Interviewer: The target is a pentatricopeptide repeat-containing protein from Pentapetalae.

Target sequence: MAKDMNKGGFELESSTYDALISACIGLKSIRGVKRVFSYMSSNGFELDLYMRNRVLLMHVKCGMMIDARRLFVEMPEKNLVSWNMIIGGLVDSSDYAEVFRLFYIMWEESLDGGSRTFAMMIQASAGLGHIFVGRQLHT

Starting binder: SREEKVEEIRELRRELRKEFSRRSGFSKEVRELLKIIESFFEEMEKDERASDKDFDNVLKVLKALIKRLNFAKYFAEEKAARAA

The predicted pose of the binder on its target:
């Protein structure tokens, strides 16, 4: 492992990885996300929590929620930022039932939700109530 | 300006393509990064809504690539040879 810095490898600084991720987000480029994630996976054997959150964010911001949810579940560590990213993405896509499911998992893992998390739960509750009223009118 | 950034990207891409043609030894990692840069630039050219920040991000990646390839050293050596 001491030889990782001496492989004939081409290494990018984290700020360069951040620029790649920012380009994906700004362009809303699903193809860009796939290419950048594949590149990072080949060259980033051990991503820290910061970088895992950045990877998660680019999937969320590009609407790749199936991949975002899988990546979130697979993260070995999660913090409040991680949770707020995935829940925020689900709120933005109006998937309110899944918001409640993930909040329940967060609660079972004894994570303390911040004010941002509660604000999103209120928004999801209002959205779910709006859908429920619409179904009553069709009945 | 946006136009200056676009022209800077195009110039740097031309120099990299010329170096690539002269050397077939670019690593897989470099070639994949170049493909990513080209894909972003193609998307930015098609999407007139691309922001100055999007071009700044691509420029940053491209300059980082050139720095790692020791491109400035190569140009300095070539200039010295032509001056002699």
């Amino acid at each position: 492992m001491a030889k990782d810095m001496n492989k004939g490898g081409f290494e990018l600084e984290s700020s360069t990885y951040d620029a790649l991720i920012s380009a994906c987000i700004g362009l809303k480029s699903i193809r860009g996300v796939k290419r950048v994630f594949s590149y990072m996976s080949s060259n980033g054997f051990e991503l820290d929590l910061y970088m895992r959150n950045r990877v998660l964010l680019m999937h969320v911001k590009c609407g790749m929620m199936i991949d975002a949810r899988r990546l979130f579940v697979e993260m070995p560590e999660k913090n409040l930022v991680s949770w707020n990213m995935i829940i925020g993405g689900l709120v933005d896509s109006s998937d309110y039932a899944e918001v409640f499911r993930l909040f329940y998992i967060m609660w079972e893992e004894s994570l303390d939700g911040g004010s941002r998390t509660f604000a999103m739960m209120i928004q999801a509750s209002a959205g779910l109530g709006h859908i429920f009223v619409g179904r009553q009118l069709h009945t | 300006s946006r136009e200056e950034k676009v022209e800077e990207i195009r110039e740097l891409r031309r120099e990299l393509r010329k170096e690539f043609s002269r050397r077939s030894g670019f690593s897989k990692e470099v070639r994949e990064l170049l493909k990513i840069i080209e894909s972003f630039f193609e998307e930015m050219e098609k999407d007139e809504r691309a922001s100055d920040k999007d071009f700044d991000n691509v420029l940053k990646v491209l300059k980082a690539l050139i720095k790692r390839l020791n491109f400035a050293k190569y140009f300095a050596e070539e200039k010295a040879a032509r001056a002699a």

Designer: Every structure and outcome here is a computed prediction, with no laboratory measurement behind it.

Interviewer: The first round edits the binder with E32N+V61F. What happens?

Designer: Predicted binding is much weaker, with no reliable placement on the target. In the starting binder, Glu32 on helix 2 rests against target Tyr39, and Val61 on helix 3 fits against target Thr16, Ala19 and Leu20. A phenyl ring may crowd that spot, though Asn32 also removes a charge.

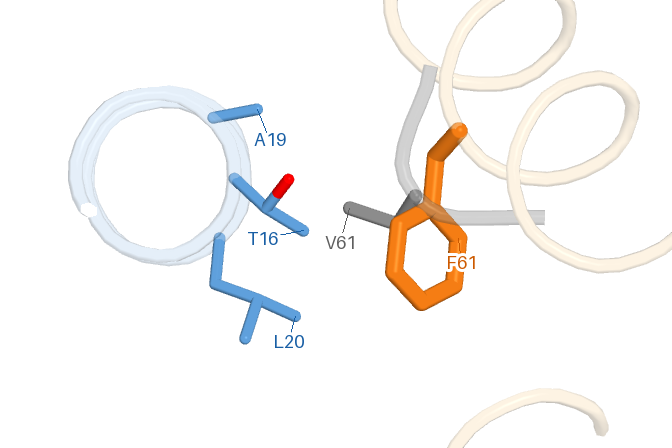
V61F overlaid on the earlier complex near target Thr16, Ala19 and Leu20, with the old side chain gray, the new one orange and target residues blue. In every panel, a dashed line is a polar contact in that particular model; only those that persist from model to model count as bonds in the text.

Interviewer: What about E29Q+E32R+N57Q?

Designer: It ranks far lower and has no dependable bound arrangement. Helix 2 loses two negative charges and gains a positive one beside target Tyr39. On helix 3, Asn57 lies against target Ala19, Ser22 and Ala23, where the longer glutamine may not fit. These effects can't be separated.

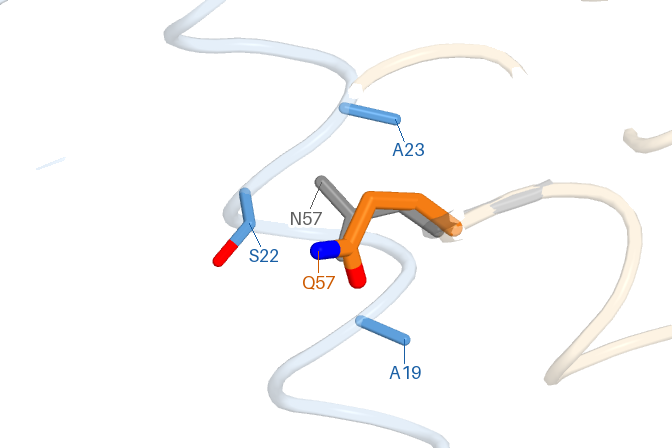
N57Q beside target Ala19, Ser22 and Ala23.

Interviewer: And F40I+K60V?

Designer: That is expected to be a weaker binder. The binder's Phe40, on helix 2, covers a largely nonpolar patch of target Ala23, Cys24, Leu27, Gly32 and Val36, which isoleucine only grazes. Val60 keeps target Ala19 but loses the lysine's reach to Ser15. Packing also thins elsewhere, so a looser fit is a plausible cause.

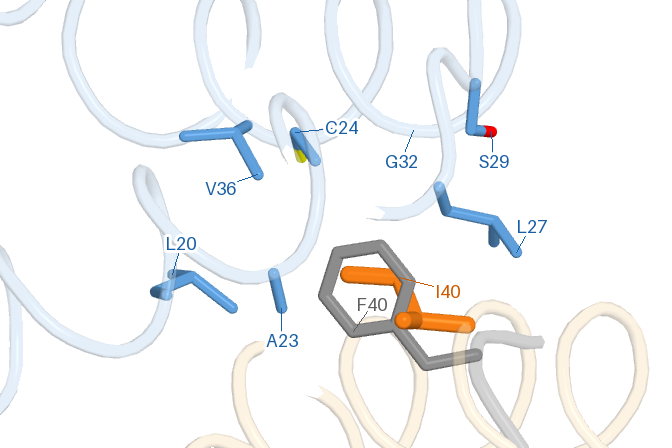
F40I with target Leu20, Ala23, Cys24, Leu27, Gly32 and Val36.

Interviewer: How does E29P+F40Y+V61L fare?

Designer: It is expected to reduce affinity sharply, and the binder's position becomes uncertain. Proline can disrupt helix 2, tyrosine brings a hydroxyl to the nonpolar patch under binder Phe40, and leucine needs more room than binder Val61. Any of them could be responsible.

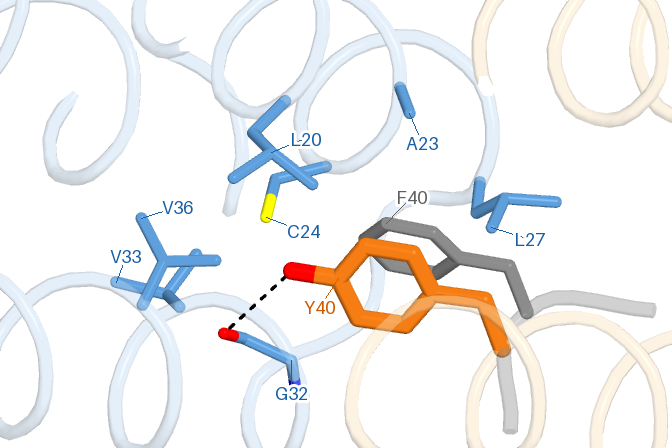
F40Y among target Ala23, Cys24, Leu27, Gly32 and Val36.

Interviewer: What comes of E29F+V61Y+R68N?

Designer: Predicted binding is far weaker, with no trustworthy interface. The binder's Arg68, on helix 3, lies against target Phe10, and asparagine is probably too short to substitute. Phe29 adds a ring at the edge of the interface. Binder position 61 is enlarged again, which fits the crowding idea without proving it.

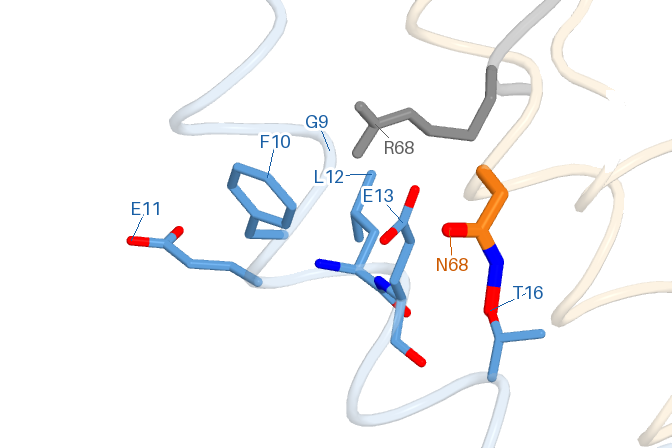
R68N near target Gly9, Phe10, Glu11 and Leu12.

Interviewer: Where does E32Q+E43N+R68E land?

Designer: It ranks much lower, without a settled complex. The binder's Glu43 hydrogen-bonds to target Ser29, which a shorter asparagine might not reach. Glu68 puts a negative charge near target Glu11, where repulsion is plausible, and Gln32 neutralizes the side chain against target Tyr39.

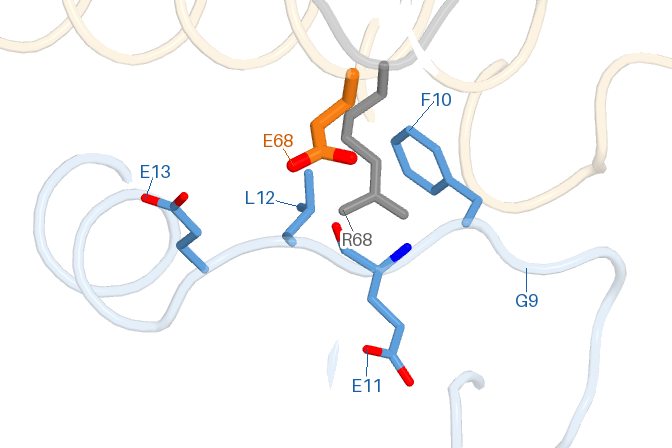
R68E near target Phe10, Glu11 and Glu13.

Interviewer: Next is E29D+F40Y+N57S.

Designer: This is expected to be a much weaker binder, and its placement is unresolved. Asp29 shortens a side chain that only brushes the target, while Ser57 offers less surface to target Ala19, Ser22 and Ala23. Binder Tyr40 recurs, so I suspect its hydroxyl, but it isn't isolated.

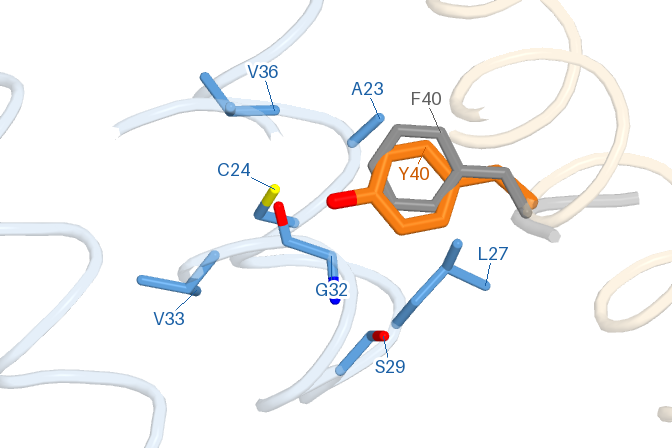
F40Y facing target Ala23, Cys24, Leu27 and Val36.

Interviewer: What does D54W+N57V+K60W do?

Designer: It is expected to reduce affinity greatly, leaving no convincing fit. Binder Asp54, Asn57 and Lys60 run along helix 3, facing the target from Leu27 back to Ser15. Much of that surface has small side chains, so two tryptophans and a branched valine may hold the helices apart.

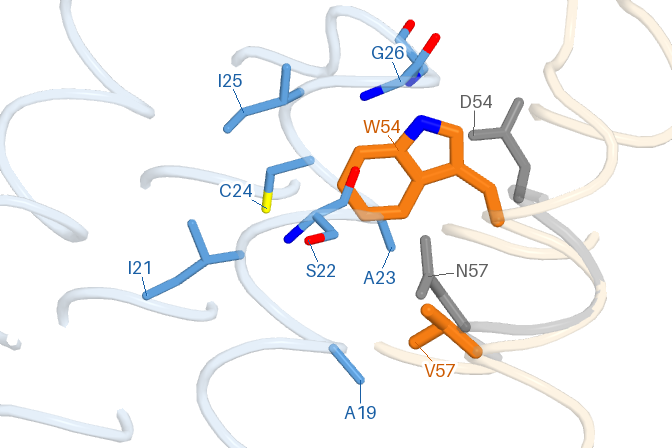
D54W+N57V overlaid on the earlier complex near target Ala19, Ser22, Ala23, Gly26 and Leu27.

Interviewer: And S24K+K35S?

Designer: Predicted binding is stronger, and this becomes the best design so far. The binder's Lys35, on helix 2, only skims target Arg35, whereas serine hydrogen-bonds to it. Replacing a like charge with a hydrogen-bond acceptor plausibly helps. Binder position 24 is in a loop and makes no lasting target contact either way, though it could contribute indirectly.

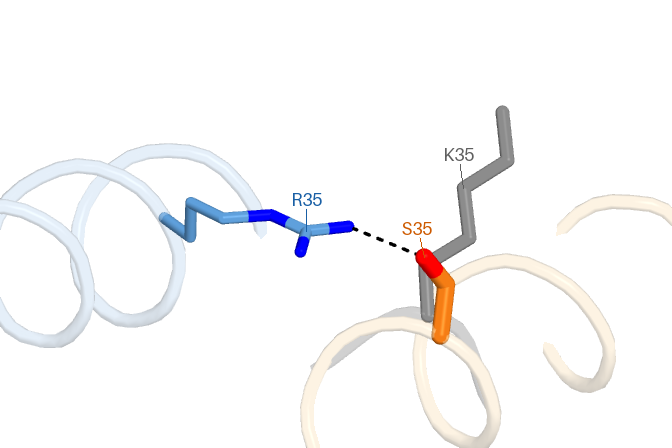
K35S beside target Arg35.

Interviewer: With both carried forward, what about L33A+D54T+L65I?

Designer: It ranks about the same, so the edits aren't kept. Binder Ala33 retains target Tyr39 but gives up the leucine's contacts with Leu12 and Leu20. Thr54 keeps target Leu27 and loses Gly26. Ile65 still meets target Phe10, now joined by binder Leu69, which may offset some lost packing.

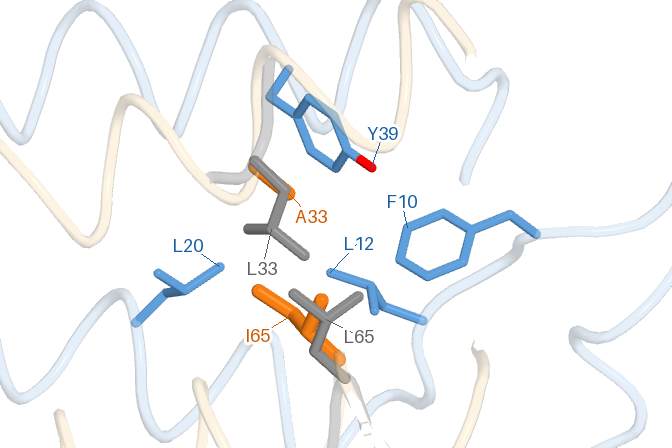
L33A+L65I with target Phe10, Leu12, Leu20 and Tyr39.

Interviewer: How about D54T+A64Q?

Designer: Predicted binding is essentially unchanged, and the best design so far stays. Binder Thr54 again touches target Leu27 without Gly26, and Gln64 rests on target Thr16 as alanine does. Nearby contacts shift, with binder Asn57 trading target Ala23 for Ala19. Both edited sites seem to allow some variation.

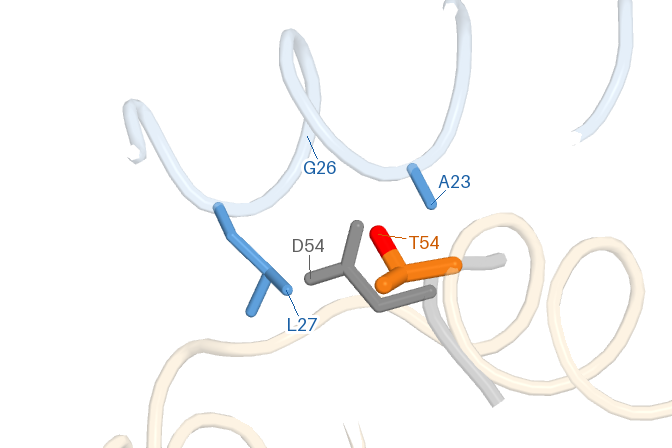
D54T near target Ala23, Gly26 and Leu27.

Interviewer: What happens with A50R+K60D?

Designer: It ranks level with the best design so far and isn't adopted. From a binder loop, Arg50 reaches further than alanine, hydrogen-bonding to the target's Gly26 backbone and lying against Leu27. But Asp60 hardly reaches target Ala19, binder Asp54 loses its packing, and binder Glu43 loses its bond to target Ser29. Gains and losses may cancel.

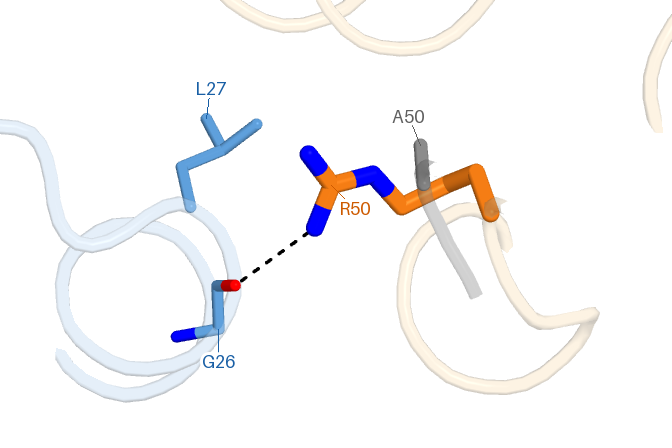
A50R beside target Gly26 and Leu27.

Interviewer: And L33R+D54S?

Designer: That is expected to be a far weaker binder, with no reliable docking. Binder Leu33 sits among target Leu12, Leu20 and Tyr39. Alanine is tolerated there, so the likelier problem is burying a long, charged arginine. Ser54 may also weaken the contact with target Leu27.

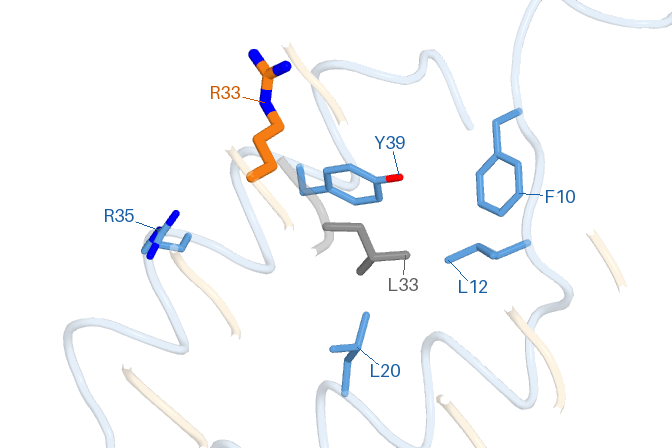
L33R overlaid on the earlier complex near target Phe10, Leu12, Leu20 and Tyr39.

Interviewer: What about E11R+R68L+L69V?

Designer: It ranks far lower, and no clear binding arrangement emerges. In the best design so far, binder Arg68 lies on target Phe10 and hydrogen-bonds to the target's Glu11 backbone, a bond leucine's side chain can't make. Binder positions 11 and 69 have no persistent target contact, so Arg68 is my main suspect, although the others could affect the fold.

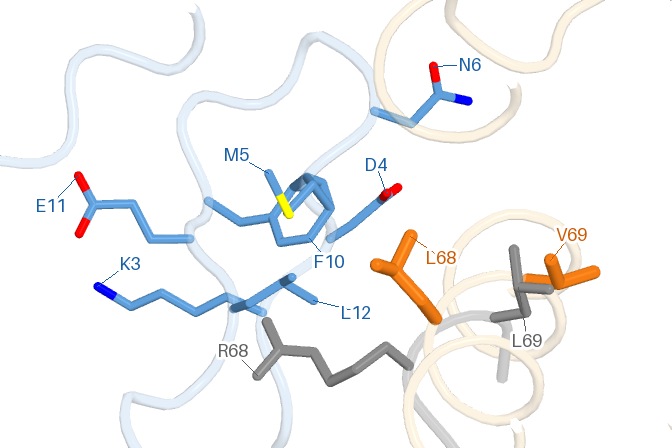
R68L+L69V near target Phe10, Glu11 and Leu12.

Interviewer: How does S39D+F40L+D54T compare?

Designer: Predicted binding is about equal, so nothing is carried forward. On helix 2, Asp39 replaces serine's hydrogen bond to target Arg31 with salt bridges to Arg31 and Arg35. Binder Leu40 covers less than phenylalanine, keeping target Cys24 and Leu27, and Thr54 stays on Leu27. The charge pairing may compensate for the reduced packing.

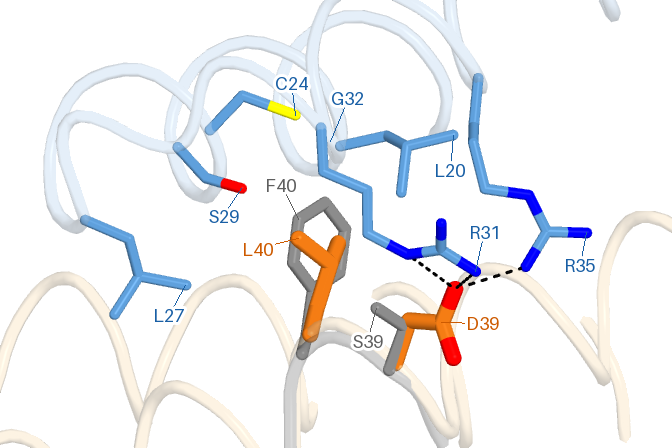
S39D+F40L with target Cys24, Leu27, Arg31 and Arg35.

Interviewer: What is the result of E29R+V30A+D54T?

Designer: It is expected to enhance affinity and becomes the best design so far. Before the edit, binder Glu29 touches target Phe10 and has a backbone hydrogen bond with Tyr39. Arginine loses Phe10 but keeps that bond, packs against target Tyr39 and Asn43, and hydrogen-bonds to target Tyr17, Ser42, Asn43 and the Tyr39 backbone. Its reach and hydrogen-bond donors suit that polar rim. Ala30 still touches target Phe10, and Thr54 touches Leu27. Since D54T appears in three unchanged rounds, Arg29 is the likeliest contributor, though no variant isolates it.

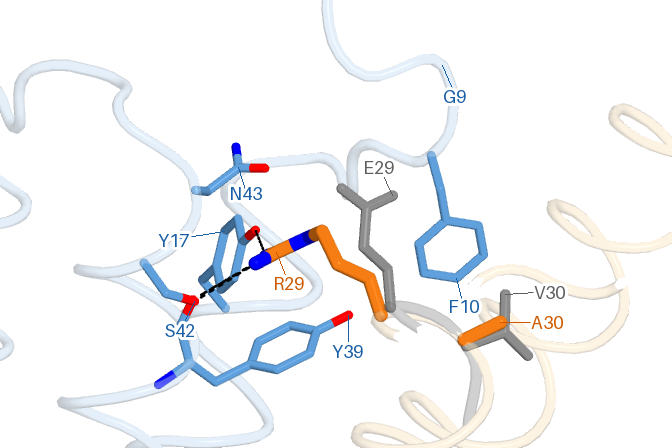
E29R+V30A with target Phe10, Tyr17, Tyr39, Ser42 and Asn43.

Interviewer: Building on that, what about F40Y+M44L+A64L?

Designer: Predicted binding is much weaker. Binder Tyr40 hydrogen-bonds to the target's Leu20 backbone but loses Gly32 and Val36. Leu44 and Leu64 keep their predecessors' contacts with target Leu27 and Thr16. Further away, binder Arg29 loses its bond to target Tyr17, and binder Glu32 loses a salt bridge to target Arg35. Accommodating the hydroxyl may shift helix 2, but the leucines could contribute too.

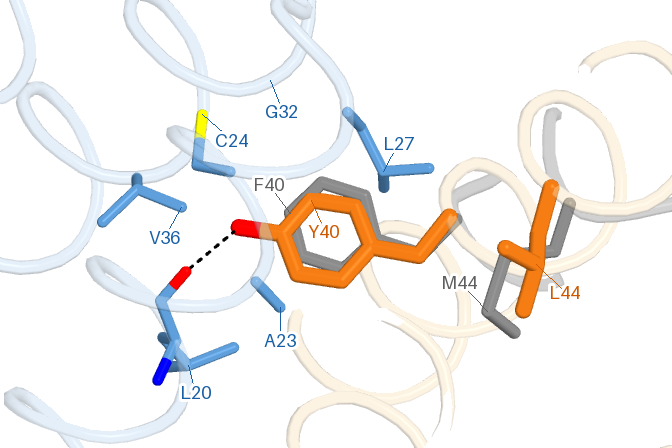
F40Y+M44L with target Leu20, Ala23, Cys24, Leu27, Gly32 and Val36.

Interviewer: Which design is best overall?

Designer: The one carrying S24K+E29R+V30A+K35S+D54T. It is expected to be a stronger binder than the start, and its interface is predicted with confidence.

Final binder: SREEKVEEIRELRRELRKEFSRRKGFSKRARELLSIIESFFEEMEKDERASDKTFDNVLKVLKALIKRLNFAKYFAEEKAARAA

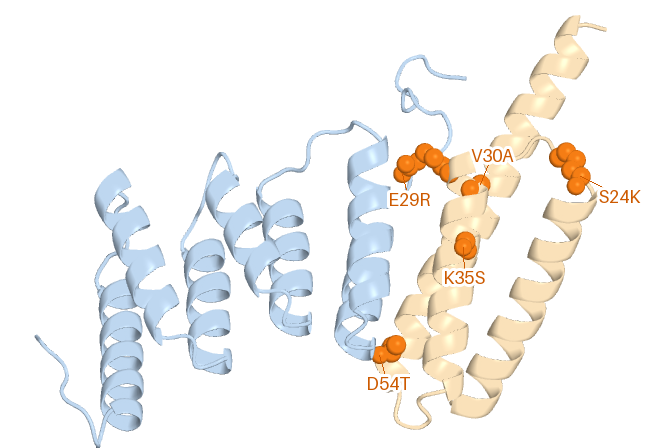
The final complex, with the target pale blue, the binder pale orange and side chains that differ from the start as orange spheres.

Interviewer: What does this target want from a binder?

Designer: The predictions favor a close-fitting nonpolar center on binder helices 2 and 3: Phe40 over target Ala23, Cys24, Leu27 and Val36, Leu33 against target Leu12, Leu20 and Tyr39, and a compact Val61 against target Thr16, Ala19 and Leu20. Binder Ile36, Met44 and Leu65 extend that packing. Ala33 and Leu40 are tolerated alongside other edits.

Around the center, they favor matched polar groups. Binder Arg29 reaches target Tyr17, Ser42 and Asn43, binder Glu32 and Ser35 meet target Arg35, binder Glu43 bonds to target Ser29, and binder Arg68 engages target Phe10 and the neighboring backbone. Binder positions 54 and 60 allow some variation, though the variant with tryptophan at both fares badly.

Because the edits come in groups, the warnings are inferences. The predictions favor avoiding tyrosine at binder position 40, arginine at 33 and anything bulkier than valine at 61, and leaving the binder's Glu32, Asn57 and Arg68 in place.